Q: The target is a regulator of ribonuclease activity B domain-containing protein from Betaproteobacteria: MTRYIDFTFLFAEPDEAEAFADDCAELEYQVDISEYDGDDDRYGWIAIVTLKMEPHSAPMTAAEIAMRGFATRHGGRYAGWA

The starting binder is an antibody Fv, with heavy (HC) and light (LC) chains each numbered sequentially: VH: QVQLVQSGAEVKKPGSSVKVSCKASGGSIRSFTISWVRQAPGQGLEWMGWIGAKRGSTNYAQKFQGRVIITADESSNTAYMELNSLKSEDTAVYYCAKLLYIQNNFGVPVQITALDIWGQGTMVTVSS VL: DIVLTQTPLSLPVSLGDQASISCRSSQSLDNNNRANHLHWYLQKPGQSPKLLIYKLSIRFSGVPDRFSGSGSGTDFTLKISRVEAEDLGVYFCSQGSFKSPYTFGAGTKLELK

In silico complex, binder last:
Amino acid sequence: MTRYIDFTFLFAEPDEAEAFADDCAELEYQVDISEYDGDDDRYGWIAIVTLKMEPHSAPMTAAEIAMRGFATRHGGRYAGWA
Amino acid sequence: QVQLVQSGAEVKKPGSSVKVSCKASGGSIRSFTISWVRQAPGQGLEWMGWIGAKRGSTNYAQKFQGRVIITADESSNTAYMELNSLKSEDTAVYYCAKLLYIQNNFGVPVQITALDIWGQGTMVTVSS
Amino acid sequence: DIVLTQTPLSLPVSLGDQASISCRSSQSLDNNNRANHLHWYLQKPGQSPKLLIYKLSIRFSGVPDRFSGSGSGTDFTLKISRVEAEDLGVYFCSQGSFKSPYTFGAGTKLELK
């Protein structure tokens, strides 16, 4: 069943998160970037990509792979989904 | 269990300021995003702004920009909302509330824009 | 800003009735994934609001399964399959993201006939 899925990525610096968002925009993924208030002080910024799809589907796996690649390129970390 | 306890009711004159406190227990305010929402008598809910207490980052509703100051003090585990240049239309119950945090599949806490724990409310009456 | 229009403003019911409360947005929430930020609250008389449903359809902890949320586009619905006395009060929908104004509907009062 399709639903909204939030994918979470963490970055040390805001320009890294913005560069990630630019890569995501090529796939027409919109990214919400804000300051990260979690307990891990290595990361100052959180990027959330929300996609509507079936959990554990092939499209979800493809999106995860692409976004993890974008995050790694810019020094970020894939931090899970919900 | 997290609780938010607010300061008591206030009566203020037009042109003055009010500062409402919101003390957290059952968790460190450093871990919370605290939102302020008001409700005029017999009216609906109106969002004023929020603060991420760890870094002190704030976001204010445009209507209140320049009049509202939201702060947090980790040592007292308390958030504050100060509203300046009070007018009669500012008469309302003022609530603090925290954003819901859920753990995602990696166990990472992620904030949701829903407000899960609310303070009891603080009545602020502005009259001449 | 996105305006949320709730209907009806007052919903008289008998206990055990099914109830349906509408929240309509001034813009489609699909286009900006804002439906993921649509939430529902109940405010009982003399109390603070409390969260019922978040992210469109997820029941908050402790909320009975007689409550359900659904919708898309501009039209969103909260349903109560069998109204109980503890369900009486004012229901609010809300929307907002981390970057945009957080807004509430005007409320729907669920009350006994």

Where do they meet?

A: Mostly on the target's strands and an acidic loop. HC CDR-H1 and CDR-H2 face the stretch from target Glu35 to Asp41, CDR-H3 lies along target Tyr78 to Trp81, and the LC covers target Tyr4, Asp6 and Thr50. Every structure and binding outcome here comes from prediction, not measurement.

Q: What happens with HC N105G and LC N32G?

A: The variant is far less likely to bind, by the model, than the start. HC Asn105 in CDR-H3 lies against target Trp81 and hydrogen-bonds to its backbone, whereas LC Asn32 in CDR-L1 only grazes target Gln30. With both glycines, the antibody cannot be placed reliably. Loosening the hold on Trp81 is the likelier cause.

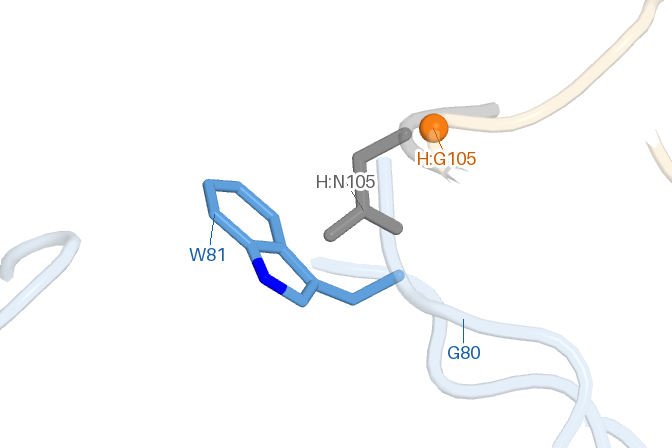
HC N105G is shown beside target Gly80 and Trp81, with the old side chain gray, the new residue orange and the target blue. The close-ups each come from a single predicted structure, whose polar contacts are dashed; the text counts only contacts that most of the models share.

Q: How about HC K54F with LC N36Y?

A: That pair is computed to be strongly unfavorable, and the antibody shifts. In CDR-H2, phenylalanine still rests on the acidic loop but lacks lysine's salt bridge to target Asp41 and hydrogen bond to the Gly38 backbone. LC Tyr36 gives up asparagine's bond to target Asp6 and its packing against Tyr4 and Thr50. Either loss could matter.

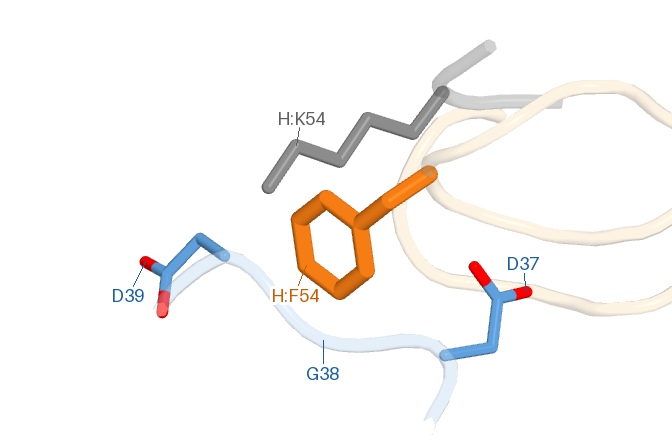
HC K54F appears near target Asp37, Gly38 and Asp39, with the old binder overlaid on the new pose.

Q: And LC N32S with LC F98Y?

A: The predicted chance of binding is about the same, so the start remains the running best. Serine skims target Gln30 as asparagine does. In CDR-L3, LC Tyr98 trades a faint contact with target Ile48 for packing against Ser34, without evident benefit.

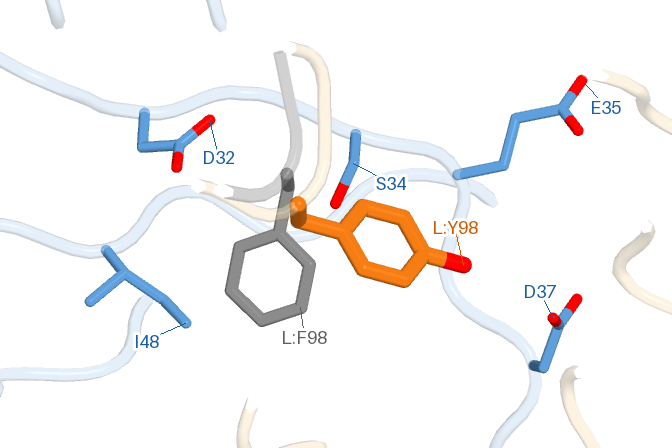
LC F98Y is shown among target Asp32, Ser34 and Ile48.

Q: What do HC N104Y and LC N36T do?

A: They make binding much less likely, by the model. HC Asn104 hydrogen-bonds to the backbone of target Ala79, and LC Asn36 to target Asp6. The variant has no dependable placement, perhaps because the replacements disturb polar anchors on both chains at once.

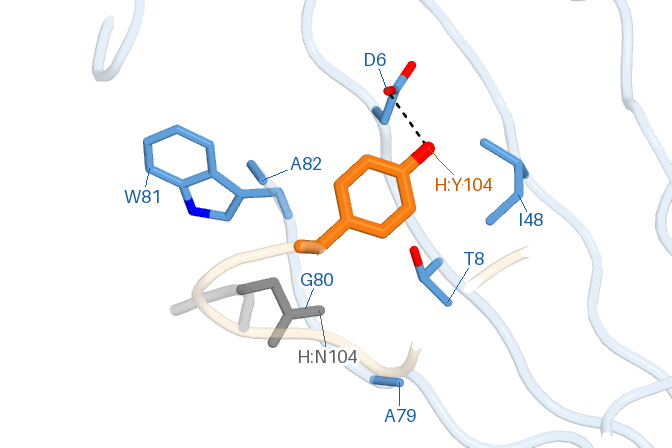
HC N104Y is drawn with target Thr8 and Ala79 through Ala82.

Q: What about LC N33F and LC H37R?

A: These are computed to be favorable, and the variant becomes the running best. LC His37 hardly reaches target Asp32, but the longer, positively charged arginine forms a salt bridge with it. LC Phe33 also settles against Asp32, giving up asparagine's contacts with target Tyr4 and Thr50. The charge pair is a plausible reason, though neither CDR-L1 replacement is tested alone.

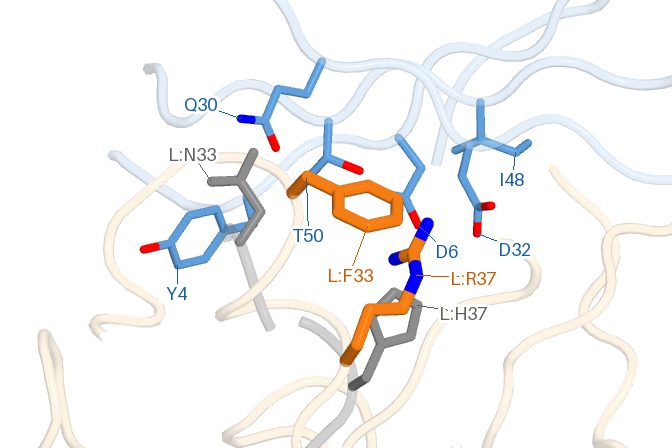
LC N33F and H37R appear with target Tyr4, Asp32 and Thr50.

Q: From there, how do HC N104K and LC F98L fare?

A: Binding becomes far less likely, by the model. In the running best, HC Asn104 bonds to the target Ala79 backbone, and LC Phe98 lies against target Asp32 and Ser34. No trustworthy arrangement emerges for the variant. Lysine may be too long for asparagine's place beside the strand.

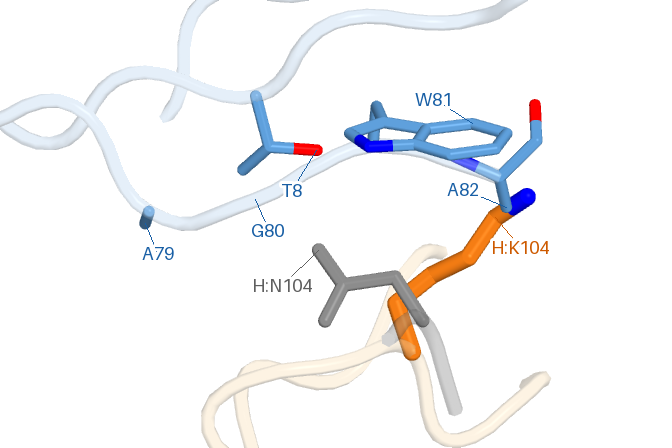
HC N104K is shown near target Ala79, Gly80 and Trp81, with the variant overlaid on the earlier pose.

Q: What of HC I112V with LC N32T?

A: The computed effect is neutral, and neither is kept. HC position 112 has no lasting target contact with either side chain. LC Thr32 only brushes target Gln30, where asparagine in the running best rests against Thr50 and Leu51, so that packing seems dispensable.

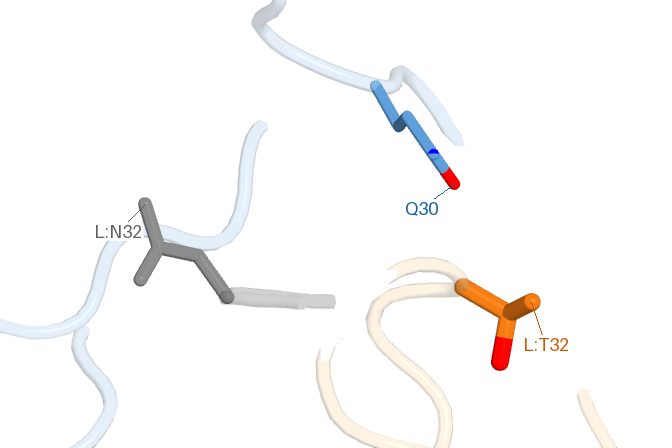
LC N32T sits near target Gln30, with the old binder overlaid on the new pose.

Q: And HC N104L with LC S97Y?

A: This variant is computed to be highly unfavorable. Leucine fits against target Thr8, Ala79 and Gly80, but its side chain cannot hydrogen-bond, and neighboring HC Asn105 loses its backbone pairing and packing with target Trp81. LC Tyr97 makes fuller contact with target Asp32 than serine does, apparently too little to offset the disturbed CDR-H3.

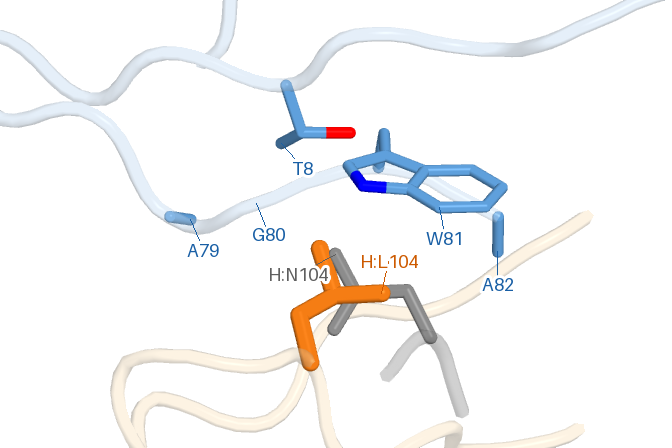
HC N104L is drawn beside target Thr8, Ala79, Gly80 and Trp81.

Q: What follows from HC R55H and HC N105Y?

A: The antibody is much less likely to bind, by the model. HC Arg55 lies along target Glu35 and Gly44, while histidine scarcely reaches Glu35. HC Tyr105 keeps the backbone pairing and packing with target Trp81 but loses asparagine's side-chain hydrogen bond. LC Phe33 also leaves target Asp32, so several losses may contribute.

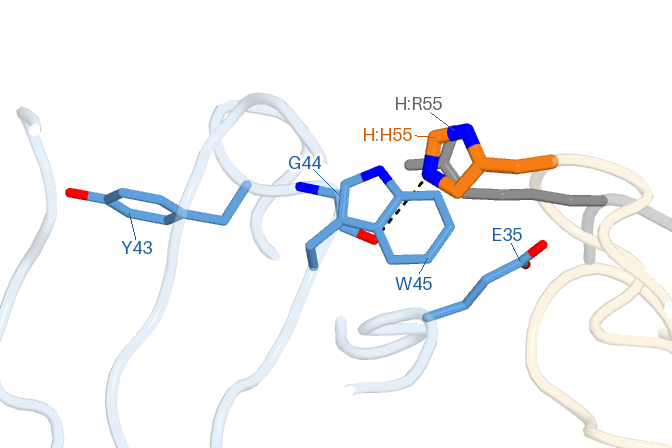
HC R55H appears with target Glu35, Tyr43, Gly44 and Trp45.

Q: How does HC Y101D with LC N32R turn out?

A: It is computed to be very unfavorable. HC Tyr101 in CDR-H3 hydrogen-bonds to target Asp37; aspartate makes no stable contact and may be repelled by the acidic loop. LC Arg32 exchanges packing against target Thr50 and Leu51 for glancing contacts with Tyr4 and Glu28.

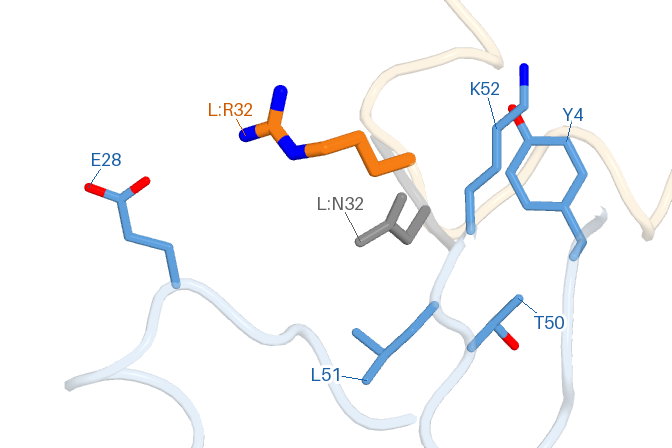
LC N32R is shown among target Tyr4, Glu28, Thr50 and Leu51.

Q: What about HC Y101L and HC N104S?

A: Binding is about as likely as before, by the model, so the running best stands. Serine preserves the bond to the target Ala79 backbone and the contact with Gly80, suggesting that HC position 104 suits a small polar side chain. Leucine drops the bond to target Asp37, so losing that bond probably does not explain the previous variant by itself.

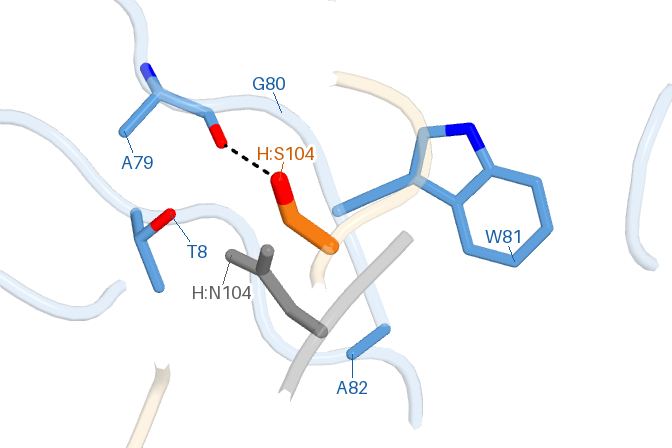
HC N104S lies beside target Ala79, Gly80 and Trp81.

Q: And HC N105R with LC A35R?

A: The pair is computed to be unfavorable, and the antibody docks differently. HC Arg105 meets target Tyr4, with asparagine's bonds to Trp81 gone. LC Ala35 normally rests on that same tyrosine, whereas arginine there finds no regular partner. Extra positive charge alone seems insufficient, even on an acidic target.

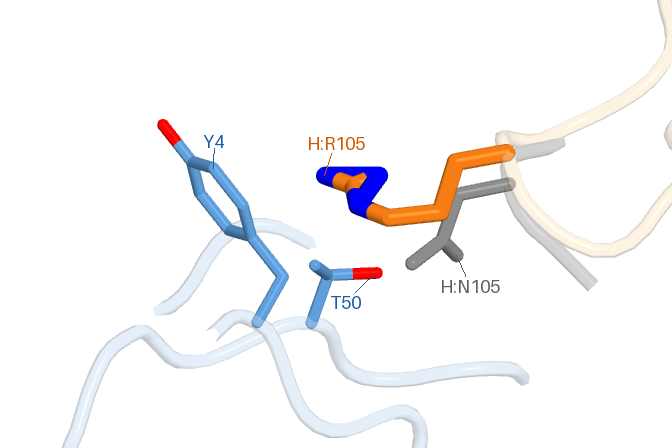
HC N105R is shown with target Tyr4 and Thr50, with the old binder overlaid on the new pose.

Q: What do LC K55R and LC F98Y give?

A: They give a variant less likely to bind, by the model. In CDR-L2, arginine keeps lysine's salt bridge to target Asp6 and adds a bond to the Ala82 backbone, but approaches the positive target Arg3. LC Tyr98 retains contact with target Ser34 and loses Asp32. Repulsion may contribute, although F98Y, tolerated earlier, now sits in a different background.

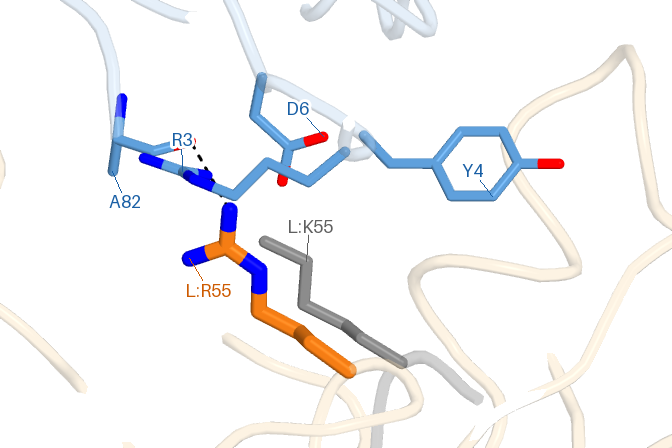
LC K55R appears among target Arg3, Tyr4, Asp6 and Ala82.

Q: How about LC N31T with LC L56I?

A: The predicted outlook hardly moves, and neither is carried forward. LC Thr31 loses asparagine's hydrogen bond to target Gln30, while LC Ile56 sits more closely against target Tyr4 than leucine does. The changes may cancel, or both may be minor.

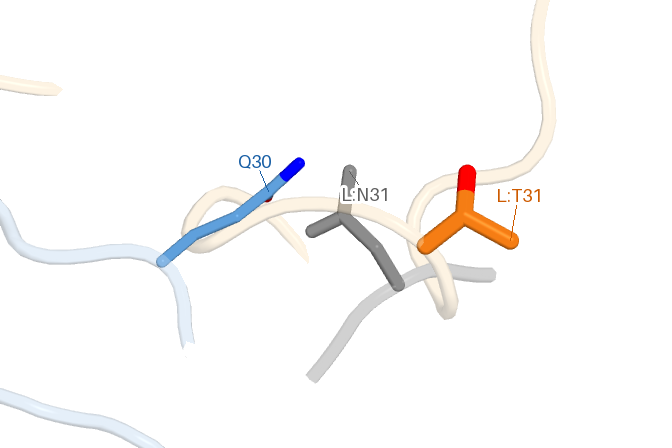
LC N31T is drawn next to target Gln30.

Q: What happens with LC D30G and LC F33P?

A: By the model, binding is far less likely. LC Asp30 lightly touches target Tyr4 and LC Phe33 rests on target Asp32, but the variant's placement is too uncertain to give new contacts. Glycine frees the backbone and proline restricts it, so together they may reshape CDR-L1.

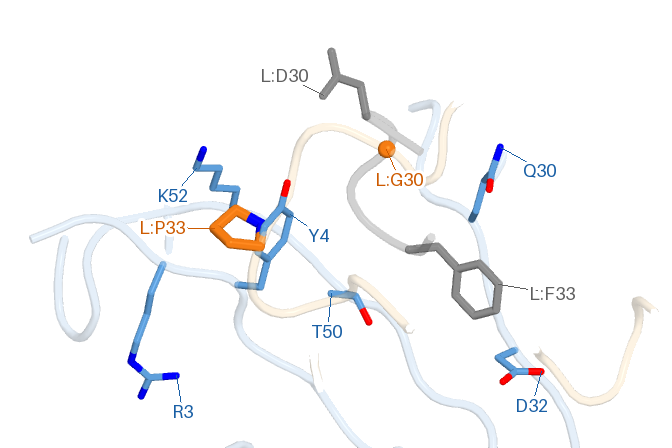
LC F33P and D30G appear near target Tyr4, Asp32 and Thr50, with the variant overlaid on the earlier pose.

Q: And HC Q111P with LC F98P?

A: This variant is more likely to bind, by the model, and becomes the running best. In CDR-H3, HC Gln111 grazes target Glu35 and Asp37, whereas proline grazes the hydrophobic Ile46 and Ile48. LC Pro98 stays against target Ser34 but loses phenylalanine's packing and backbone bond with Asp32. Elsewhere, HC Thr33 gains a hydrogen bond to target Asp37. The prolines may steady useful loop shapes, though their shares cannot be separated.

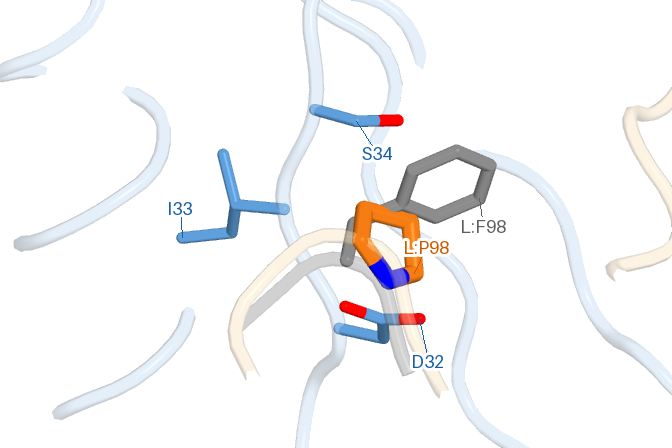
LC F98P is shown alongside target Asp32, Ile33 and Ser34.

Q: What comes of HC I34T and LC N32G?

A: They are computed to be favorable, and both join the running best. HC position 34 in CDR-H1 has no persistent target contact before or after. LC Gly32 largely gives up asparagine's packing against target Thr50, and LC Arg37 gains a hydrogen bond to that threonine. Glycine may let the loop settle, but an indirect effect of HC Thr34 is also possible.

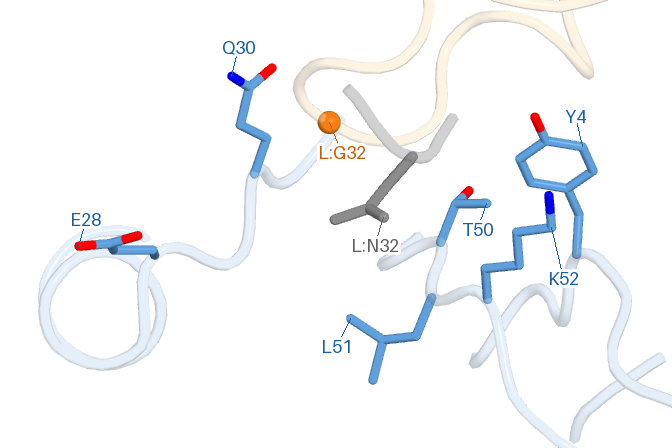
LC N32G appears with target Gln30, Thr50 and Leu51.

Q: What about HC P109S with LC L56M?

A: The variant is neither more nor less likely to bind, by the model, and is set aside. HC position 109 swaps faint contacts with target Gly38 and Ile46 for one with Tyr36. LC Met56 leans more fully on target Tyr4, while LC Arg37 loses its bond to target Thr50, possibly an even trade.

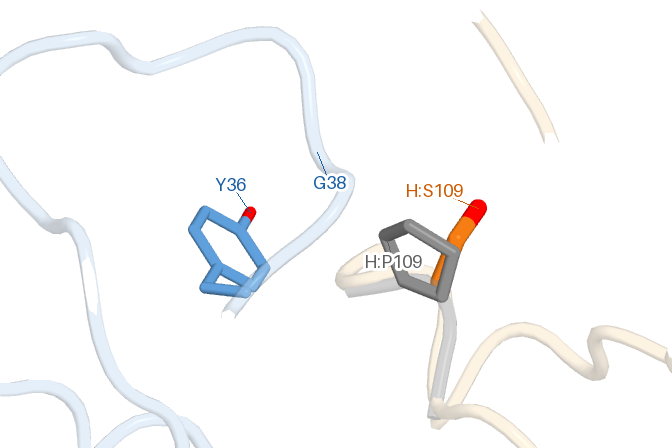
HC P109S is drawn near target Tyr36 and Gly38.

Q: Which design is best overall?

A: The one carrying HC I34T and Q111P with LC N32G, N33F, H37R and F98P. It is far more likely to bind than the start, by the model, and its interface is predicted with confidence: VH: QVQLVQSGAEVKKPGSSVKVSCKASGGSIRSFTTSWVRQAPGQGLEWMGWIGAKRGSTNYAQKFQGRVIITADESSNTAYMELNSLKSEDTAVYYCAKLLYIQNNFGVPVPITALDIWGQGTMVTVSS VL: DIVLTQTPLSLPVSLGDQASISCRSSQSLDNGFRANRLHWYLQKPGQSPKLLIYKLSIRFSGVPDRFSGSGSGTDFTLKISRVEAEDLGVYFCSQGSPKSPYTFGAGTKLELK

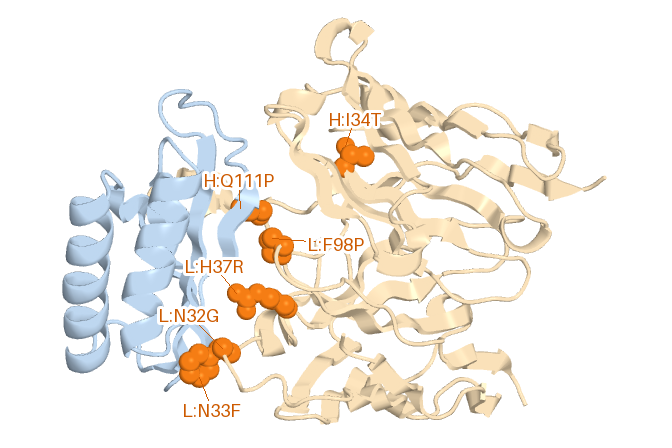
The whole final complex shows the target in pale blue, the binder in pale orange and the side chains that differ from the start as orange spheres.

Q: So what does this target want from a binder?

A: The predictions favor short hydrogen-bonding side chains along the backbone of target Ala79 to Trp81: asparagine or serine at HC 104, and asparagine at HC 105. They also favor well-placed partners for the target's acids, with HC Arg30 and Lys54 at Asp41, HC Arg55 and Ser57 at Glu35, LC Asn36 and Lys55 at Asp6, and LC Arg37 at Asp32.

Nonpolar packing completes the best design. HC Pro111 covers target Ile46 and Ile48, LC Pro98 rests on target Asp32 and Ser34, and LC Phe33, beside the new glycine, now lies against target Tyr4 and Thr50 to Lys52.

The predictions argue against bulky residues at HC 104, replacing HC Asn105 or LC Asn36, and putting like charges near target Asp37 or Arg3. Because the replacements come in pairs, each single-position preference remains an inference.